Mutating a minibinder against Thiamine S protein

The target is Thiamine S protein from Methanomicrobiaceae, or possibly one domain of it: MRIKIKFYARFQEYFGSEIIKEIDNNSTDTLKSIAKSVTEDNPEGQAFIFDDAGNFYDYVILMKNGERIYSDDADEISAEDGDEIRIFPPVSGG

The starting design is a helical minibinder of 83 residues: ETEILRLYKAYMDKVENGGLSNEEKLRALQRLIYRLFSLFDKLRKSGLAPEEMERVEDDFAKDANKAMVMAERARARIARENQ

This is the structural model for those sequences.
């Protein structure tokens, strides 16, 4: 199973623009577990994405294949082959 | 040309050519980013054909990224000005 993770704006400085993750086709990995896996080697950057409980901060913007995903749902959404996950930093102002 | 790209270009013309202070640029870029996400959500819910939706997604990702980078740069410049 091949998953593409794209990072935007300042997250690119920590993780680059794109990571390709290969996992077992029998995997039950969620969007959250995959995002943790690809960010674990950079704890400074990871700390901007996940809180102390290991959950996405509400202000982090997540998309799966163009669909906005909210932090509450990220534990329940399984990865599928060919998925494209986009992770943006918070938007302030407005 | 998508509505996303059209919105982006309107703001960027002002940011690049409007003689704005760094603080004014930051506010304009923050408003642009908010509006890009809002417009994207509206378009995604509007039932566009898959090919058109793909173009909207591509423009949104590129334009939001550049607006966010430029907002970060403006914020850094403001911080230096206030030292």

The site centres on the target's strands, where hydrophobic Ile61, Met63 and Phe88 lie alongside Tyr8 and the charged Lys6, Glu84 and Arg86. Around them are Ala9 and Arg10, a loop from Asn65 to Arg68, and a tail carrying Pro89, Val91 and Ser92. The binder meets this surface with its second and third helices.

Every structure and every verdict on binding here is computed rather than measured. Each trial makes one mutation in the incumbent, the best design so far, and is judged against it.

Does phenylalanine 40 to tyrosine improve the binder's fit to the target?

Result: No, predicted binding worsens sharply. Phe40, on the second helix, rests against target Met63, while the tyrosine variant cannot be placed reliably. The added hydroxyl may be hard to accommodate in a greasy contact.

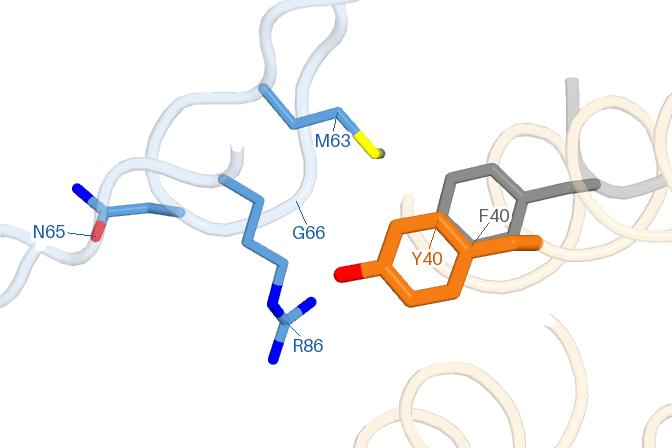
Phenylalanine 40 to tyrosine, with the old side chain gray, the new one orange and target Met63, Asn65, Gly66 and Arg86 blue. These views use one predicted model apiece and draw its polar contacts as dashes; the text goes by what most predictions agree on, which may be fewer bonds.

Say we change the binder's asparagine 65 to arginine. Gain, loss or no real change?

Result: A large predicted loss. This third-helix asparagine touches target Tyr8 and hydrogen bonds to the backbone of Ala9. Arginine yields no dependable complex, perhaps because it is too long for such a close polar contact.

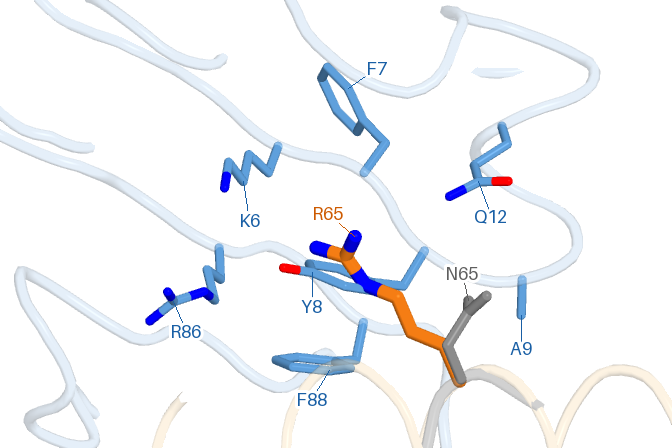
Asparagine 65 to arginine, overlaid on the earlier pose near target Tyr8 and Ala9.

Should we expect phenylalanine 37 to tryptophan to keep, gain or lose binding?

Result: It is likely to lose a great deal. From the second helix, Phe37 nestles against target Ile61, Met63 and Phe88. The variant's placement is uncertain, but a larger ring could overcrowd this patch.

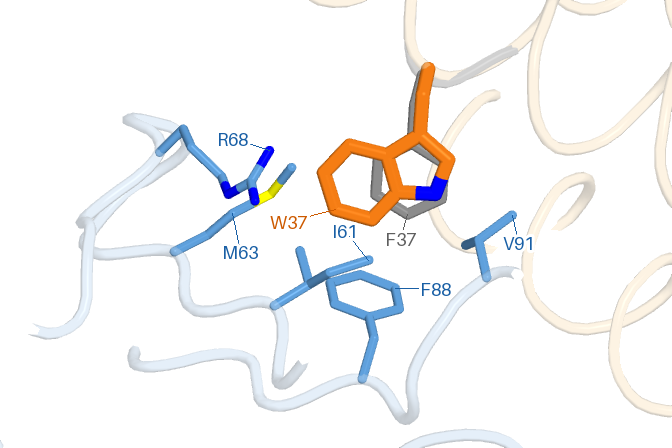
Phenylalanine 37 to tryptophan, overlaid on the earlier pose near target Ile61, Met63 and Phe88.

How does predicted affinity respond to arginine 44 to tyrosine?

Result: It falls steeply. Arg44, on the second helix, lies along target Gly66 and Glu67 and hydrogen bonds to the Gly66 backbone. No convincing arrangement emerges with tyrosine, whose long, rigid ring may fit the loop poorly.

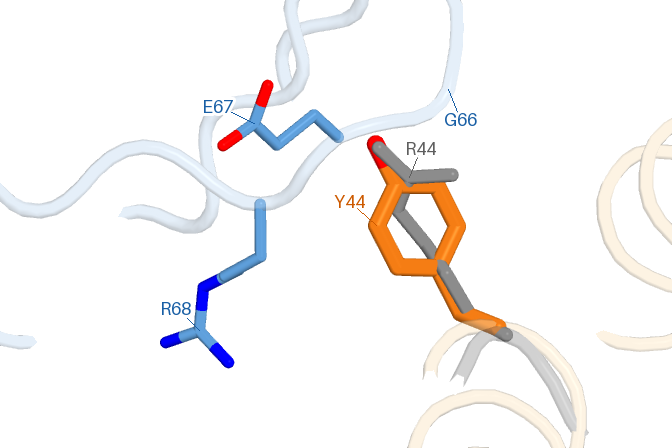
Arginine 44 to tyrosine, overlaid on the earlier pose near target Gly66, Glu67 and Arg68.

Does arginine 44 to isoleucine make the surfaces more complementary?

Result: No, modelled binding is much worse, and the binder's position becomes unclear. Isoleucine's branched hydrocarbon cannot replace arginine's hydrogen bond to target Gly66, which suggests this loop prefers a polar neighbour.

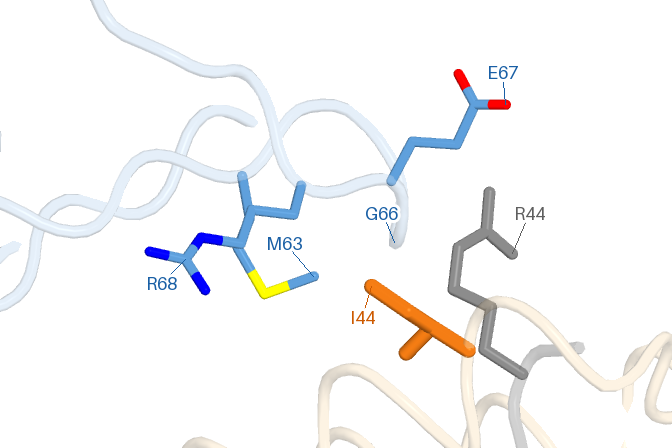
Arginine 44 to isoleucine, beside target Met63, Gly66, Glu67 and Arg68.

Suppose we mutate phenylalanine 60 to aspartate. Is that a gain, a loss or neither?

Result: A heavy predicted loss. Phe60, on the third helix, covers target Met63 and Phe88. The variant has no trustworthy pose, plausibly because aspartate removes that cover and brings a charge to a nonpolar surface.

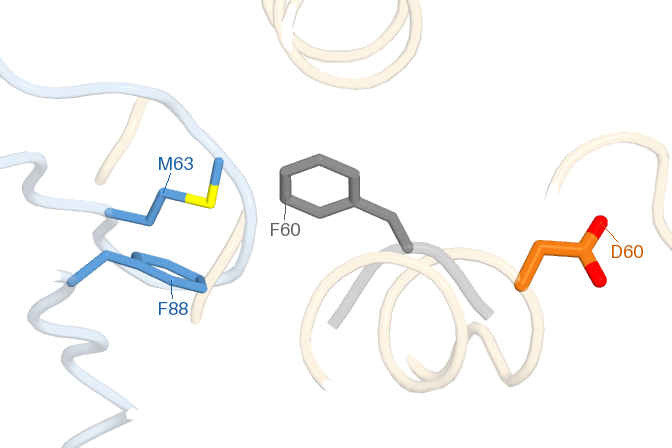
Phenylalanine 60 to aspartate, overlaid on the earlier pose near target Met63 and Phe88.

Is phenylalanine 37 to glutamine likely to preserve, strengthen or weaken binding?

Result: It is expected to weaken it greatly. The ring that met target Ile61, Met63 and Phe88 is gone, and no clear binding mode remains. Together with the tryptophan trial, this suggests both size and hydrophobicity matter here.

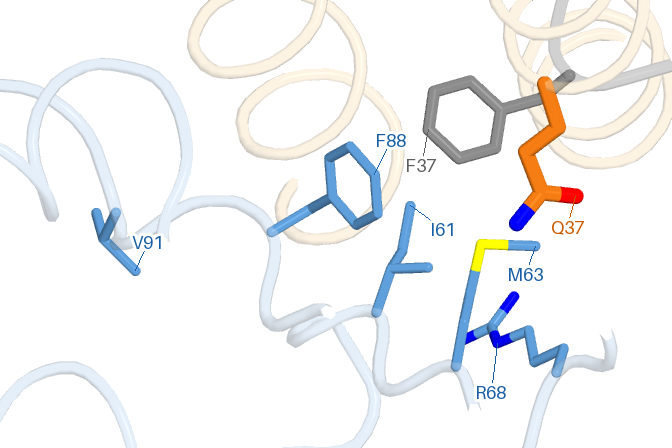
Phenylalanine 37 to glutamine, beside target Ile61, Met63 and Phe88.

What happens to predicted affinity with glutamate 72 to lysine?

Result: It drops sharply. Glu72, on the third helix, leans on target Arg10 and hydrogen bonds to its backbone. Lysine's contacts are unresolved, but its side chain cannot accept a hydrogen bond and may repel the arginine.

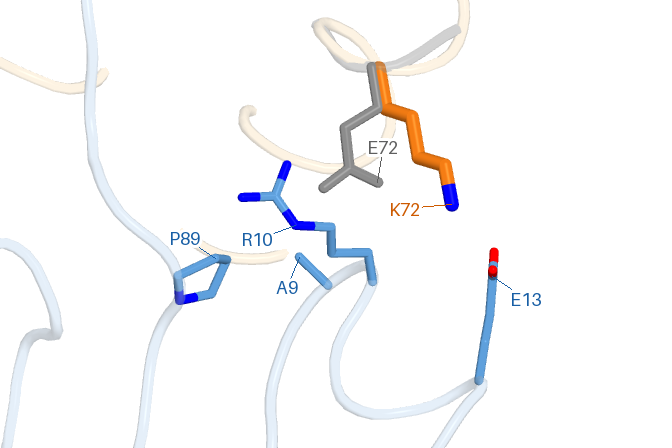
Glutamate 72 to lysine, overlaid on the earlier pose near target Ala9, Arg10 and Glu13.

Does isoleucine 33 to phenylalanine improve the interface?

Result: No, computed binding is far weaker. Ile33, on the second helix, meets target Val91. The variant finds no reliable position, possibly because the ring is too bulky. The starting design remains the incumbent.

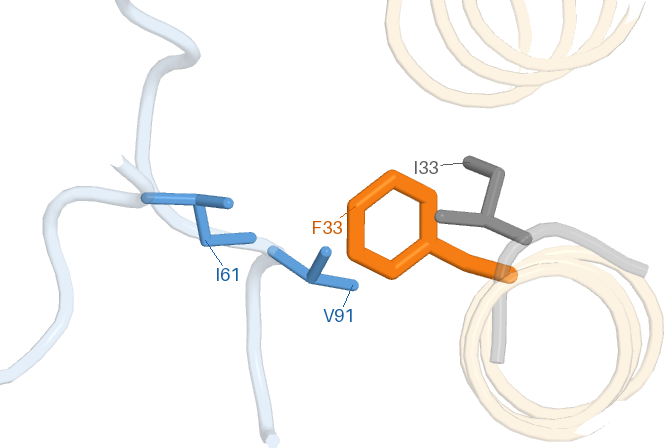
Isoleucine 33 to phenylalanine, beside target Ile61 and Val91.

Say we change glutamine 30 to isoleucine. Gain, loss or little difference?

Result: A large predicted gain. On the second helix, Gln30 touched target Ser92, whereas Ile30 sits against Val91. Binder Tyr34 also reaches Val91, while binder Glu57 and Arg75 pick up target Arg86 and Gly94, respectively. A more hydrophobic setting for the valine probably helps. This variant becomes the incumbent.

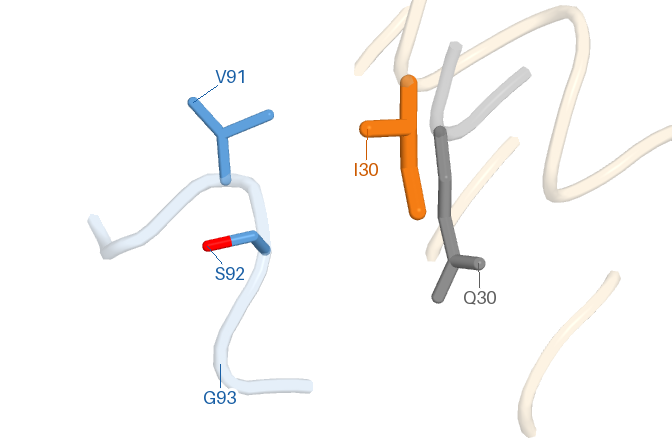
Glutamine 30 to isoleucine, beside target Val91, Ser92 and Gly93.

With Ile30 in place, should phenylalanine 40 to tyrosine keep, gain or lose binding?

Result: It is likely to lose badly. Phe40 now touches target Gly66 as well as Met63, and tyrosine again leaves the complex uncertain. The hydroxyl still seems unwelcome.

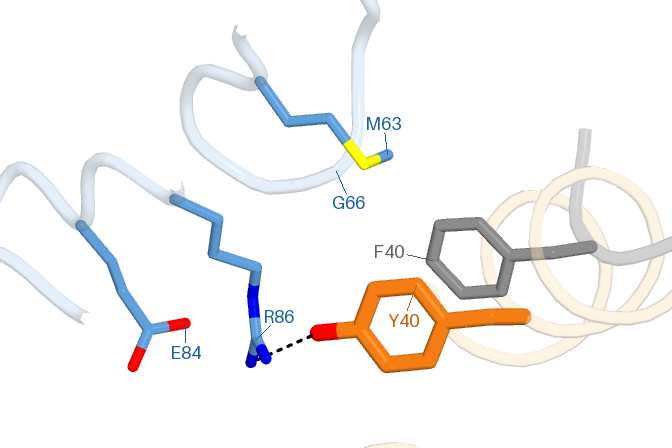
Phenylalanine 40 to tyrosine, beside target Met63, Gly66, Glu84 and Arg86.

How does phenylalanine 60 to tyrosine change predicted affinity?

Result: It falls a long way. Tyrosine retains the ring that lies on target Met63 and Phe88, yet gives no credible pose. As with aspartate, the cost may come from burying a polar group.

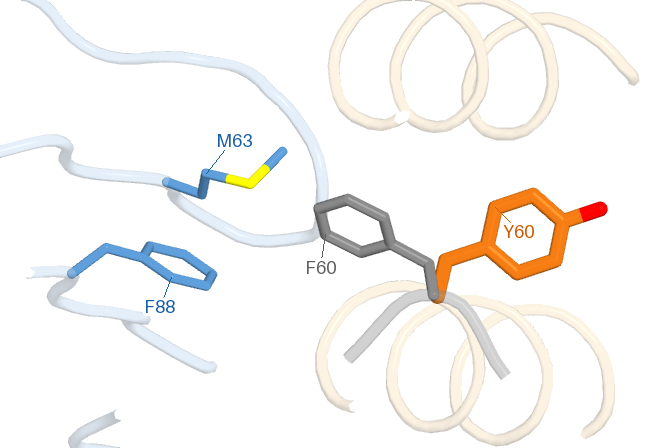
Phenylalanine 60 to tyrosine, beside target Met63 and Phe88.

Does alanine 61 to aspartate make a better match to the target?

Result: Yes, predicted binding improves. Ala61, on the third helix, simply touched target Tyr8. Asp61 hydrogen bonds to that tyrosine and forms salt bridges with target Lys6 and Arg86, so charge pairing is the likely benefit.

Elsewhere, binder Phe37 gains target Val91, and binder Phe40 reaches Arg86 as binder Glu57 leaves it. Binder Arg44 moves its hydrogen bond from the backbone of target Gly66 to that of target Asn65 and loses touch with Glu67. The incumbent now carries Ile30 and Asp61.

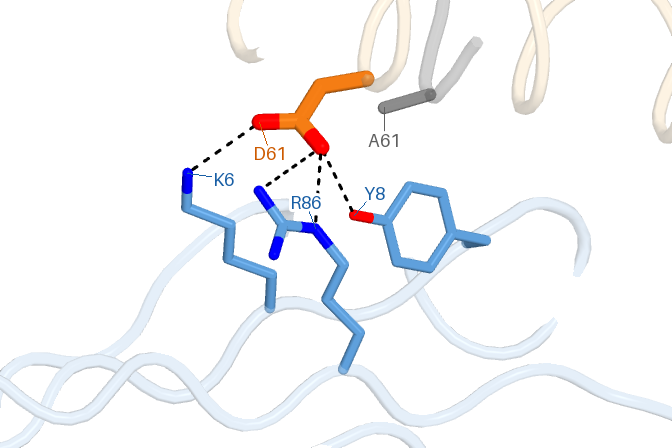
Alanine 61 to aspartate, beside target Lys6, Tyr8 and Arg86.

Suppose we mutate arginine 44 to histidine. Gain, loss or no real change?

Result: A predicted gain. His44 gives up the backbone hydrogen bond and settles against target Asn65 and Gly66, while binder Phe40 regains contact with target Met63. The hydrogen bond thus appears dispensable here. A compact polar ring may suit the loop better than tyrosine or isoleucine, although those were tried in the starting design. His44 joins Ile30 and Asp61 in the incumbent.

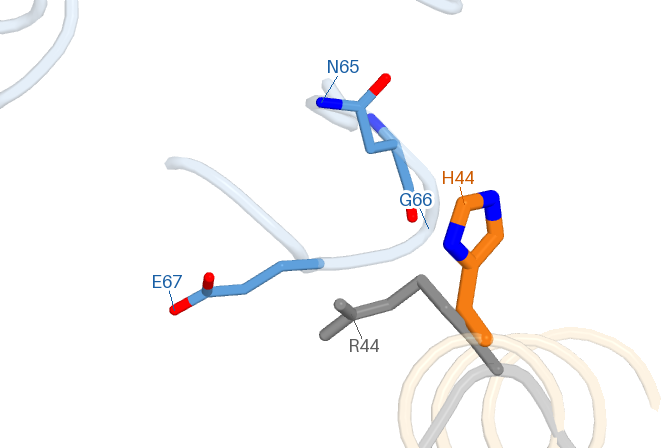
Arginine 44 to histidine, beside target Asn65, Gly66 and Glu67.

In this incumbent, is phenylalanine 40 to tyrosine expected to keep, gain or lose binding?

Result: It is likely to lose binding, though less severely than before. Tyr40 keeps the contacts with target Gly66 and Arg86 and adds a hydrogen bond to Arg86. However, it leaves Met63, and binder Asp61 loses its packing against target Tyr8. The new bond apparently does not repay those losses.

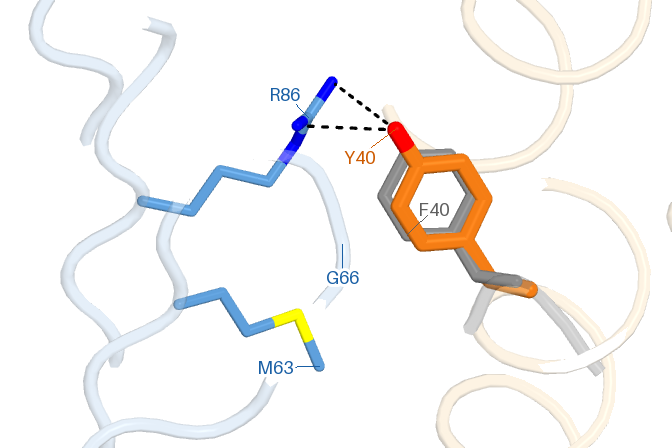
Phenylalanine 40 to tyrosine, beside target Met63, Gly66 and Arg86.

What does phenylalanine 40 to isoleucine do to predicted affinity?

Result: It lowers it greatly. Ile40 holds on to target Met63 but no longer reaches Gly66 or Arg86. Hydrophobicity alone seems insufficient without the span of the ring.

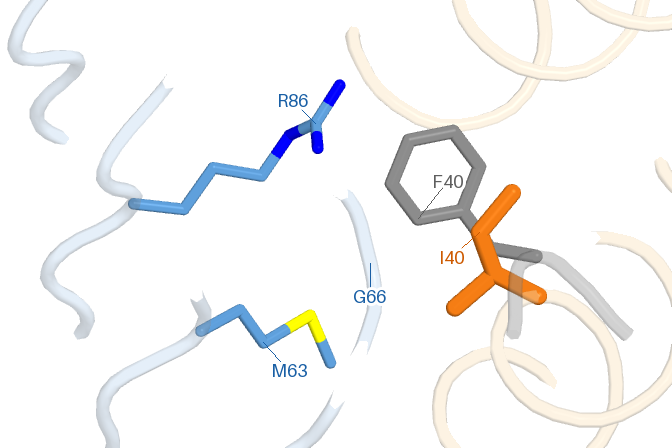
Phenylalanine 40 to isoleucine, beside target Met63, Gly66 and Arg86.

Does aspartate 61 to asparagine improve complementarity?

Result: No, predicted binding is far worse. Asp61 pairs with target Lys6 and Arg86 and hydrogen bonds to Tyr8, while the variant cannot be positioned with confidence. Asparagine is similar in shape but neutral, which points to the importance of the charge.

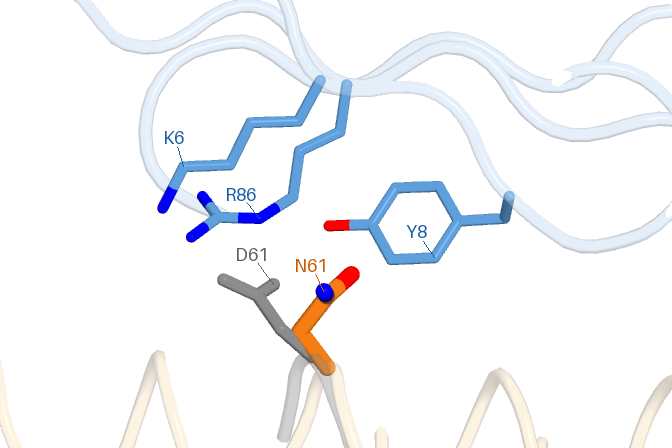
Aspartate 61 to asparagine, overlaid on the earlier pose near target Lys6, Tyr8 and Arg86.

The best design combines glutamine 30 to isoleucine, alanine 61 to aspartate and arginine 44 to histidine. Its interface is confidently modelled, and its predicted binding is far better than that of the starting design.

Its sequence is: ETEILRLYKAYMDKVENGGLSNEEKLRALIRLIYRLFSLFDKLHKSGLAPEEMERVEDDFDKDANKAMVMAERARARIARENQ

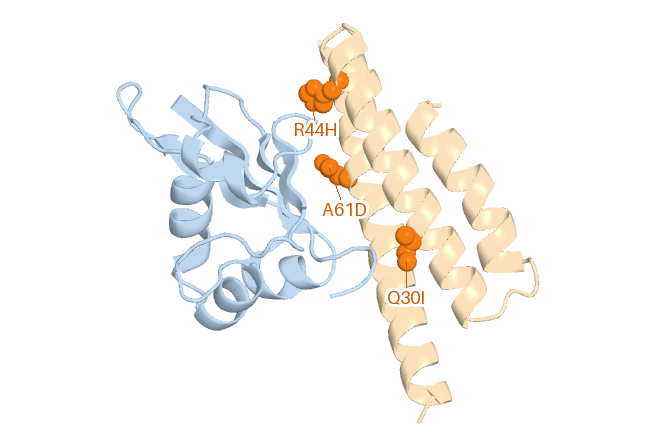
The final complex, with the target pale blue, the binder pale orange and the side chains that differ from the start as orange spheres.

So what does this target want? The predictions favor a core of phenylalanines at binder positions 37, 40 and 60, which together cover target Ile61, Met63 and Phe88. Beside that core, they favor isoleucines at 30 and 33, joining Tyr34 around target Val91.

Around the edges, they favor aspartate at binder position 61, facing target Lys6, Tyr8 and Arg86, and histidine at 44, against target Asn65 and Gly66. They also favor keeping the binder's Asn65 for the backbone of target Ala9, and its Glu72 next to target Arg10.

The changes to avoid, by the same predictions, are polar groups in the phenylalanine core, even a tyrosine hydroxyl, extra bulk at 33, 37 or 65, and a shorter side chain at 40. Tyrosine or isoleucine at 44, a neutral amide at 61 and a positive charge at 72 are also expected to weaken binding.